Client: The target is a VWFA domain-containing protein from Panagrolaimus sp. PS1159.

Target sequence: EKPEVSPPKKESSSGNDKKEVIKNKDCRYDIVFVIDASGSLRKRYQHQLEIASKLIDKFNFEKSQIGVIRYSGRKRSKVAISLGSKHTKEEFNAEFLHMPFMGGTTYTDEALDKAFEEITGPNIRADALPLVIVFTDGFSQPDPTESAKKIHAKSIPTFAIGITDGQIVNENELKSIASTPKNVFLDSNINELEQLFVKLSENC

Starting minibinder: SEARIEELRREGERGFRQQKEEDIEFYKENVDEVNSEGEEDKTPEQYREDILADFPHRVRMYVAQELSQ

Computed backbone of the complex, before any changes:
């Protein structure tokens, strides 16, 4: 029902999710965006960047670190912005909003593996809540489910966003990427995610 | 039923056809820019083959999604 940023919980802790959130009282987040730049996104790619930039703008760069994986086909998943390498919104967006489109096929499984390496790698901070946010139309050539499960197994909240812009999105694949079905968003309800991120950045 | 599956297949084909045709044309004109971002260079014909192979994959996934609802 509501989007979920806290790690997935068993039934026994659902009533105390606020207490079970890592006590992130300082609003510290480590966030990896995974941006599908494959051929099918050609007409939606810039819109994906603009939507992602709006989400990114909700976070305080003094407290949060953001990295970006940009990807397309086999062996074409790249760390476009290393986690924590940009220290201000202006510095980040100057590079982020001009990331080149790639074209080609879609290997979301490889992109998620690279995101896993980044969000479990040496740049993470022990006192920050990790997040993974994926933008794709959901038509990965290889099934990305096992790669997504590796991230989920670390209790890292994972969001999957599909920008339709008059084209088809495979919501079933987005559901397999997200850590819970409630973390799947389309352009029709993306404002709900924006509001969640406002709360995350302000309720510390 | 087989009739419903065929209906969904045709819906998917219609839904992806314009994208397929536009993308094929895009690579004819922009292959060098696409290649500069990848680990290997492909000709426009090779990208066209990728798009043509991707098309039925997308249609099958669309059908599966619609039948699961």
């Amino acid at each position: 029902e509501k989007p979920e940023v806290s790690p997935p919980k068993k039934e026994s802790s659902s009533g105390n999710d606020k207490k079970e959130v890592i006590k992130n009282k300082d609003c510290r987040y480590d966030i990896v965006f995974v941006i599908d730049a494959s051929g099918s996104l050609r007409k939606r790619y810039q819109h994906q960047l603009e939507i992602a930039s709006k989400l990114i703008d909700k976070f305080n760069f003094e407290k949060s670190q953001i990295g970006v994986i940009r990807y397309s086909g086999r062996k074409r998943s790249k760390v476009a912005i290393s986690l924590g390498s940009k220290h201000t919104k202006e510095e980040f967006n100057a590079e982020f909003l001009h990331m080149p489109f790639m074209g080609g096929t879609t290997y979301t499984d490889e992109a998620l593996d690279k995101a896993f390496e980044e969000i479990t790698g040496p740049n993470i901070r022990a006192d920050a809540l990790p997040l993974v946010i994926v933008f794709t139309d959901g038509f990965s050539q290889p099934d990305p489910t096992e790669s997504a499960k590796k991230i989920h197994a670390k209790s890292i909240p994972t969001f999957a966003i599909g920008i339709t812009d008059g084209q088809i999105v495979n919501e079933n694949e987005l559901k397999s990427i997200a850590s819970t079905p409630k973390n799947v968003f389309l352009d029709s309800n993306i404002n709900e995610l924006e509001q969640l991120f406002v709360k995350l950045s302000e309720n510390c | 039923s087989e009739a419903r599956i065929e209906e969904l297949r045709r819906e998917g084909e219609r839904g992806f056809r314009q994208q397929k045709e536009e993308d094929i044309e895009f690579y004819k004109e922009n292959v060098d820019e696409v290649n500069s971002e990848g680990e290997e260079d492909k000709t426009p014909e090779q990208y066209r083959e990728d798009i043509l192979a991707d098309f039925p994959h997308r249609v099958r996934m669309y059908v599966a999604q619609e039948l699961s609802q």

Consultant: Every structure and binding outcome here is computed, and none is measured.

Client: Would G38D in the binder count as an affinity-maturing change?

Consultant: No, it is predicted to erode affinity. G38 sits in a loop, just grazing target R76 and K78. Aspartate might seem to suit those basic neighbours, but the variant has no reliable docking position. The loop may need glycine's backbone freedom.

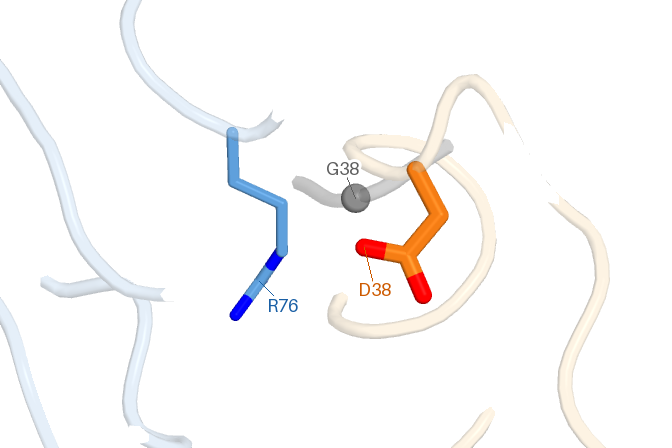
G38D near target R76, with the old side chain in gray, the new one in orange and target residues in blue. In every panel, a dashed line is a polar contact in that particular model; only those that persist from model to model count as bonds in the text.

Client: Does R58H give better affinity than the incumbent, our best design so far?

Consultant: No, modelled affinity is poorer. From the binder's second helix, R58 forms a salt bridge with target D137, hydrogen-bonds to S40 and rests against F139. Histidine is shorter and mostly uncharged, so it probably cannot serve those partners, and the pose becomes uncertain.

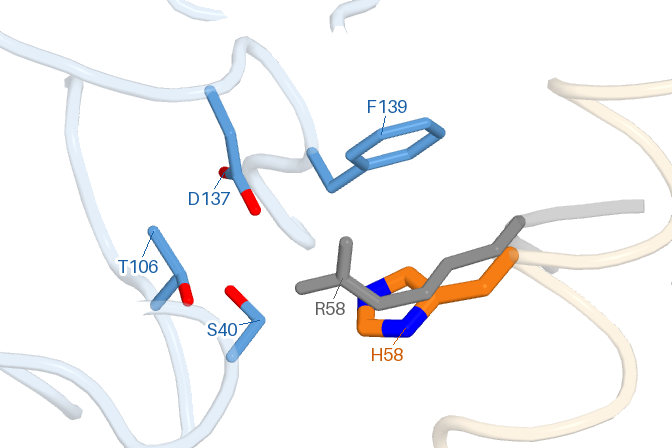
R58H with target S40, T106, D137 and F139.

Client: How does Y27D alter the interaction with the target?

Consultant: The predicted interaction is greatly diminished. Y27, in the binder's first helix, lies against target G103 and hydrogen-bonds to the backbone of G104. Glycines leave a flat stretch of backbone that a ring can cover. A small, charged aspartate presumably makes a poor cover, and no convincing complex emerges.

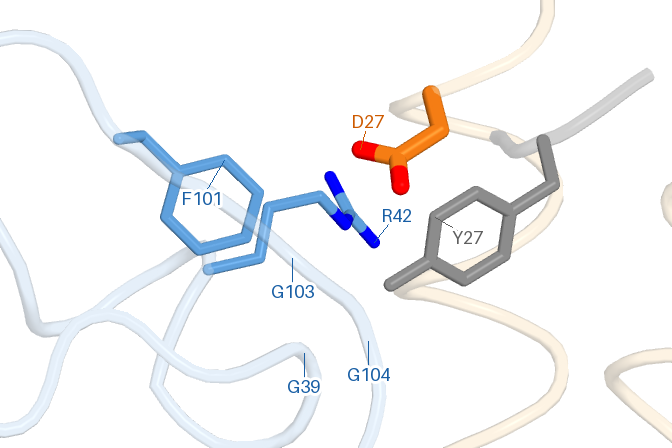
Y27D laid onto the earlier design's pose, with target G39, R42, F101, G103 and G104.

Client: Does R58T lose or gain affinity relative to the incumbent?

Consultant: It loses a great deal of predicted affinity. Threonine has neither arginine's reach nor a positive charge to offer target D137, which may be why the binder finds no dependable placement.

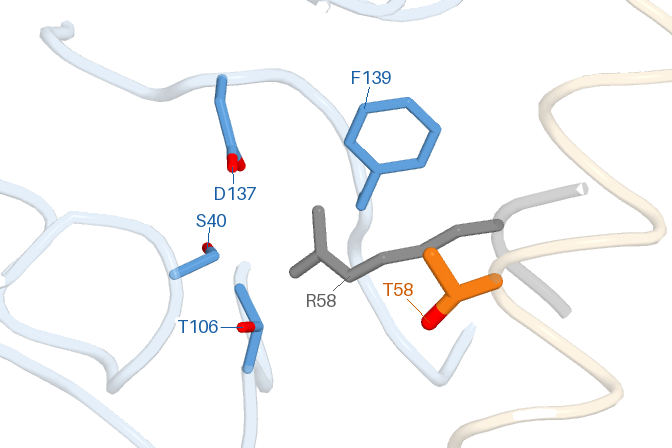
R58T with target S40, T106, D137 and F139.

Client: Describe the change in predicted affinity from D23Q with R58D.

Consultant: Predicted affinity falls steeply, and the docking is unresolved. D23Q removes the first-helix charge that pairs with target R42, while R58D puts an acid where the binder faces acidic D137. The earlier losses at position 58 make R58D a likely culprit, but the two effects cannot be separated.

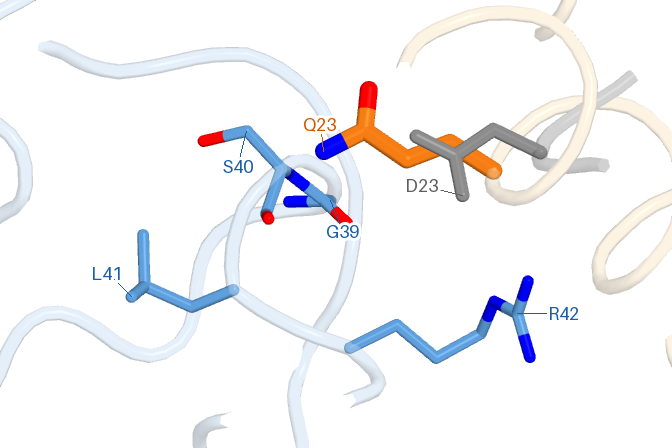
D23Q laid onto the earlier design's pose, with target G39, S40, L41 and R42.

Client: Would D32E be considered affinity-maturing?

Consultant: Yes, it is predicted to mature affinity, and it joins the incumbent. Neither acid at this first-helix position keeps in contact with the target, though binder Y47 now settles against target G104. Glutamate generally suits a helix better than aspartate, so the benefit may be indirect. The contacts alone don't account for it.

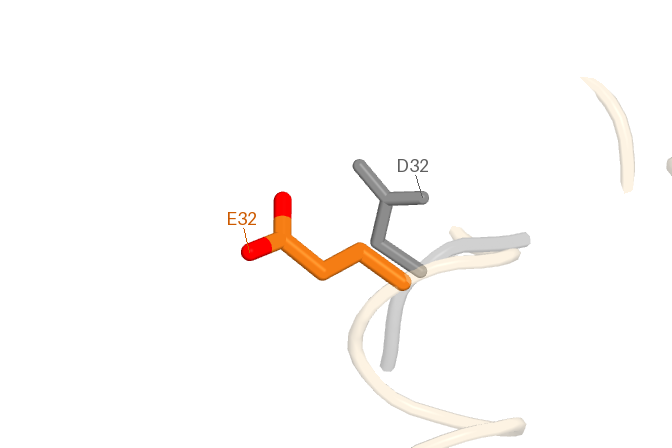
D32E, with no target residue close enough to be drawn.

Client: Does E37D give this binder better affinity than the incumbent has?

Consultant: No, computed affinity is poorer. At the end of the first helix, E37 pairs with target R70, packs against P100 and hydrogen-bonds through its backbone to K78. D37 keeps the R70 salt bridge but gives up the other contacts and leans on M102 instead. Further away, binder D50 leaves target T105, while binder R58 gains a bond to T106. Since the charge is unchanged, glutamate's length seems to matter.

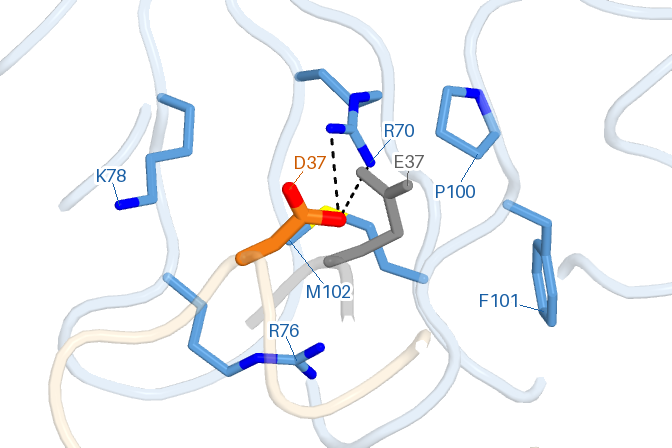
E37D with target R70, R76, K78, P100, F101 and M102.

Client: State how E22D with D23N alters the interaction.

Consultant: The modelled interaction is enhanced, and both substitutions are carried forward. Binder E22 gives up salt bridges with target R42 and K43, and D22 bonds to R42 through its backbone. N23 trades the old R42 salt bridge for packing on target G39 and G104 and a hydrogen bond to the G104 backbone. Binder F26 also gains contact with target M102 and G103, and Y27 with G104, although some packing is lost elsewhere.

A neutral amide can donate a hydrogen bond to exposed backbone, so a closer fit on the glycines may outweigh the lost charge pairs. Neither substitution can be credited alone.

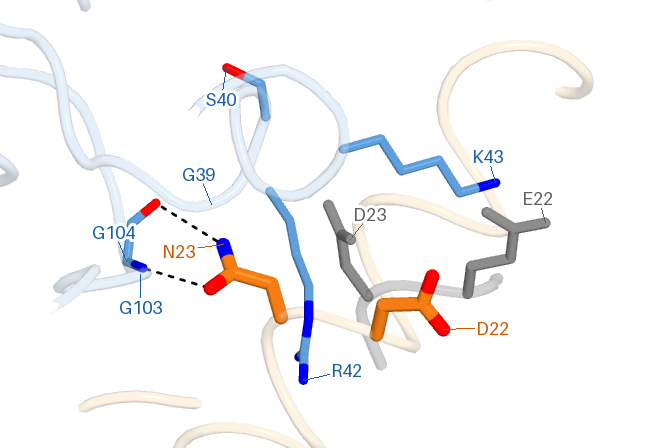
E22D and D23N with target G39, S40, R42, K43, G103 and G104.

Client: Does the variant with V34L and Y62S lose or gain affinity?

Consultant: It is expected to lose heavily, and it has no trustworthy pose. In the incumbent, the backbone of first-helix V34 bonds to target R76, and second-helix Y62 packs against target I168. Serine would strip away that nonpolar cover, and the larger leucine might crowd its surroundings. Either or both could be responsible.

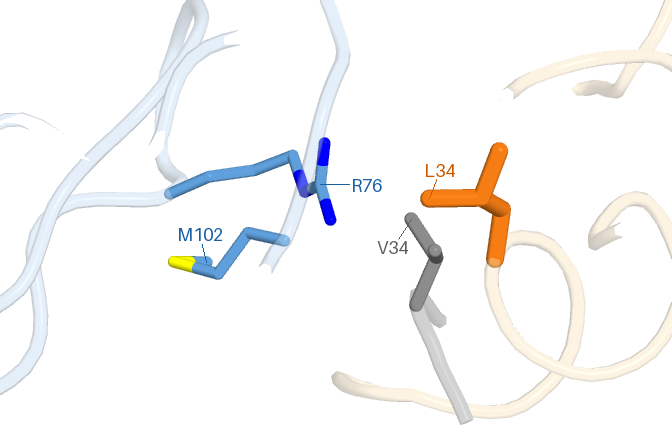
V34L with target R76 and M102.

Client: What change in predicted affinity results from Y27F?

Consultant: Predicted affinity rises, and this becomes the incumbent. Without the hydroxyl, the hydrogen bonds to the backbone of target G103 and G104 disappear. The ring still covers both glycines and now also meets target R76, which loses its bond to binder V34. Taken with Y27D, this suggests that the position needs the aromatic ring and can spare the polar tip.

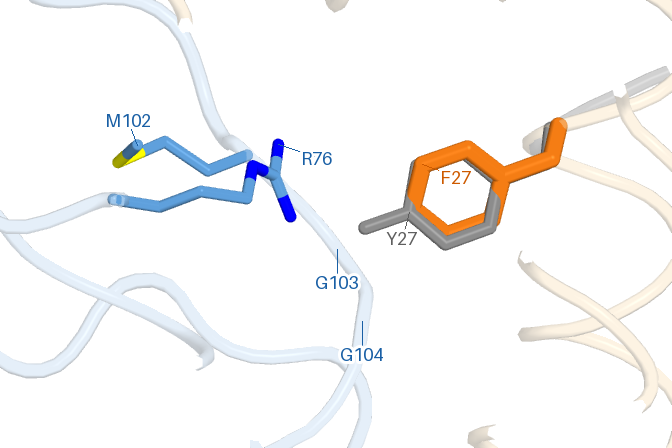
Y27F with target R76, M102, G103 and G104.

Client: Would Q19L with E33R mature affinity?

Consultant: No, predicted affinity stays flat, so neither is kept. Both lie in the first helix. L19 still packs on target S40 but cannot make glutamine's hydrogen bond to Q167. R33 reaches the backbone of target F101, where E33 had no lasting partner. The changes may cancel, or each may matter little.

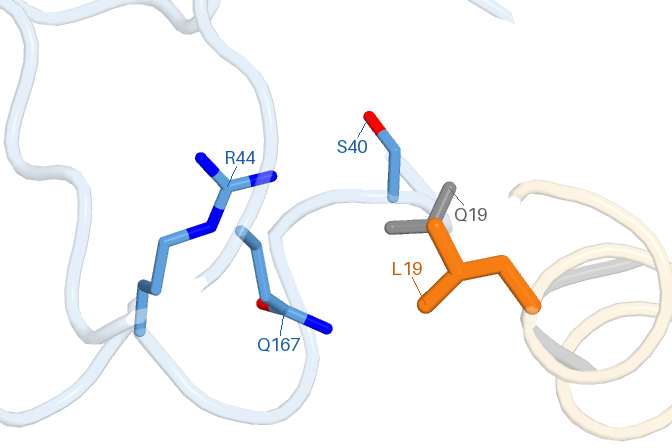
Q19L with target S40, R44 and Q167.

Client: Does D50I give better affinity than the incumbent?

Consultant: No, modelled affinity is far poorer. This second-helix position only brushes target T105 with either side chain, so the extra nonpolar surface adds no real packing. Binder D54 gains a bond to target Q141, but binder Q19, D22 and E40 lose contacts with target Q167, R42 and K75, respectively. That hints at a shifted fit, though the local contacts don't explain so large a drop.

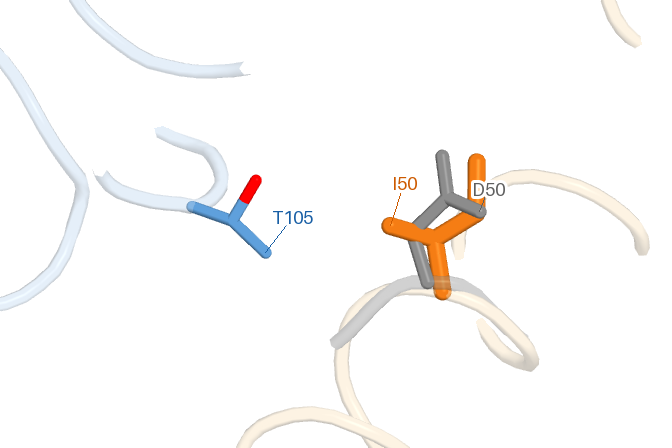
D50I with target T105.

Client: How does A64V alter the interaction?

Consultant: The computed interaction is sharply diminished. Neither residue at this second-helix position holds a contact with the target, yet binder Q19 loses target Q167, F26 loses M102 and E40 loses K75. Valine is bulkier and less suited to helices than alanine, so it may disturb the binder's own shape.

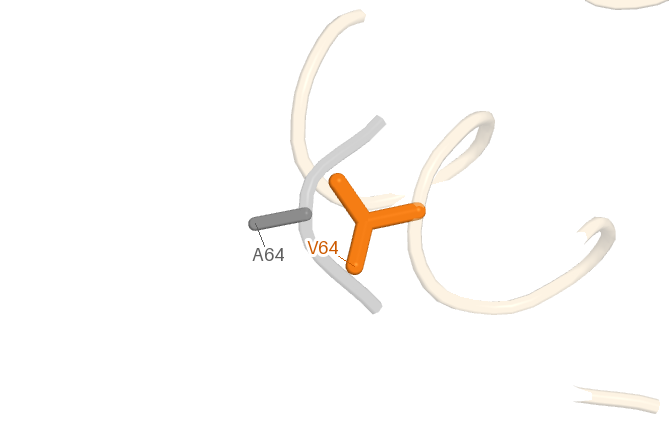
A64V, with no target residue near enough to be shown.

Client: Does H57D lose or gain affinity against the incumbent?

Consultant: It loses much of its predicted affinity. H57, in the second helix, hydrogen-bonds to the backbone of target S140 and Q141 and packs against Q141. Aspartate lacks the ring and its hydrogen-bond donor, and brings negative charge to a face that includes target D137. Those differences could explain why no clear binding mode remains.

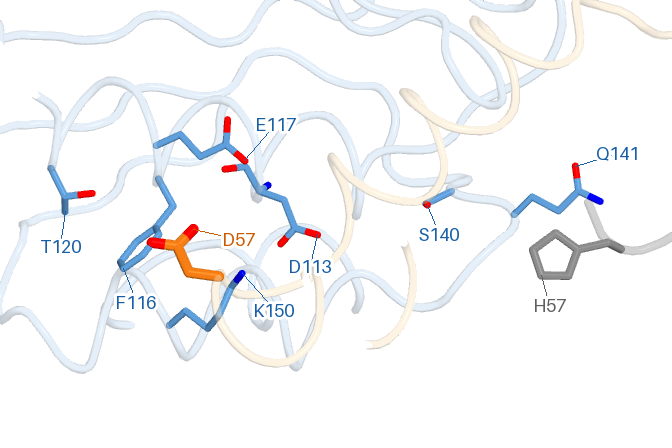
H57D laid onto the earlier design's pose, with target residues including S140 and Q141.

Client: Describe the change in predicted affinity from S36A with K42L.

Consultant: Predicted affinity holds steady, and the incumbent stays. Neither original residue has a persistent target contact. A36, in the first helix, skims target K78, and L42, in the binder's loop, packs against target R76. Binder V34 and N35 gain bonds to R76, and E37 pairs with K78. However, binder F27 comes off target G103 and G104, and E40 stops packing on K75. Gains around the basic residues appear to be offset by these losses.

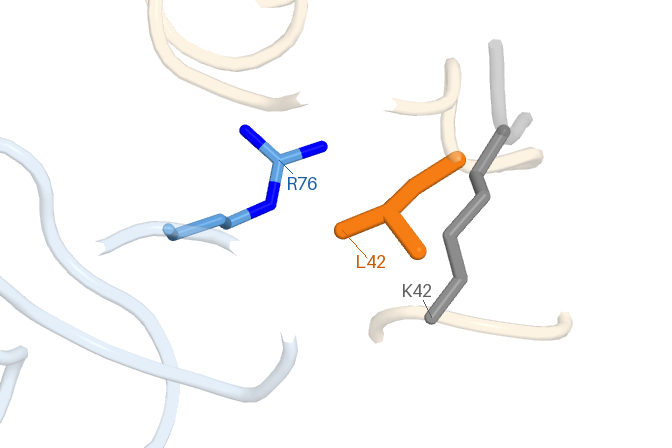
K42L with target R76.

Client: Would R58L be an affinity-maturing change?

Consultant: No, it is predicted to erode affinity severely. Leucine keeps the packing on target F139 but forfeits the D137 salt bridge and the hydrogen bonds to S40 and T106. New contacts elsewhere, such as binder I51 on target T105, don't compensate. As with the other replacements here, the likely problem is the loss of arginine's long, charged, hydrogen-bonding side chain.

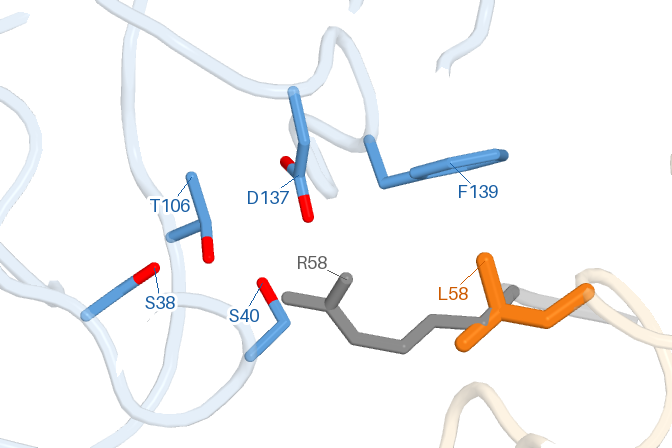
R58L with target S38, S40, T106, D137 and F139.

Client: Does H57N with M61V give better affinity than the incumbent?

Consultant: No, expected affinity is poorer. N57 loses histidine's bonds to the backbone of target S140 and Q141 and hardly reaches Q141. A helical turn away, V61 retains methionine's contact with target F139 and adds N170. Binder F26 also slips off target R42. Losing histidine is a plausible cause, consistent with H57D, but valine may contribute.

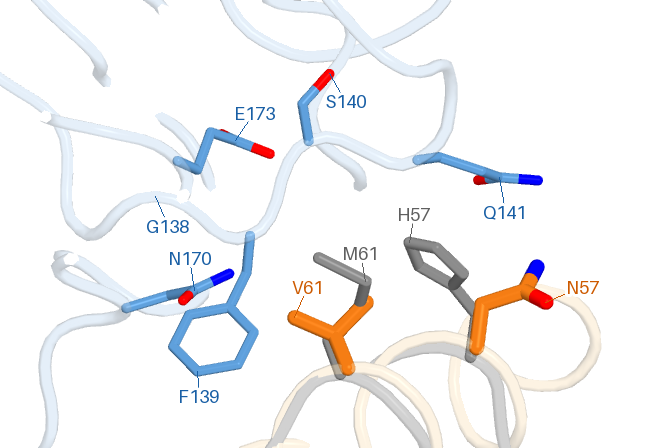
H57N and M61V with target G138, F139, S140, Q141, N170 and E173.

Client: Which design comes out best overall?

Consultant: The one carrying E22D, D23N, Y27F and D32E. It is predicted to bind far better than the start, with a confidently modelled interface.

Its sequence is: SEARIEELRREGERGFRQQKEDNIEFFKENVEEVNSEGEEDKTPEQYREDILADFPHRVRMYVAQELSQ

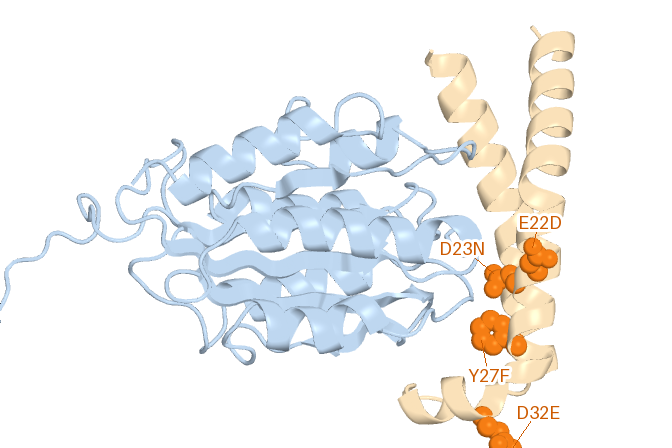
The whole final complex, with the target in pale blue, the binder in pale orange and side chains that differ from the start as orange spheres.

Client: What does this target want from a binder?

Consultant: The predictions favor arginine at binder position 58, engaging target D137, S40, T106 and F139, with histidine at 57 bonding to the backbone of S140 and Q141. Over target G103 and G104 they favor an aromatic ring at 27, phenylalanine more than tyrosine, beside F26 and the pairing of D22 with neutral N23. Glutamate is preferred to aspartate at 37, facing target R70, and at 32, away from the interface.

In the model, binder F16, M61 and Y62 cover target F139 and I168, binder E40 pairs with target R74 and K75, and binder Q65 and S68 bond to target N172. None of these is tested individually.

The predictions argue against replacing R58, putting aspartate at 27, 38 or 57, and placing isoleucine at 50 or valine at 64, even though those last positions have little or no contact with the target.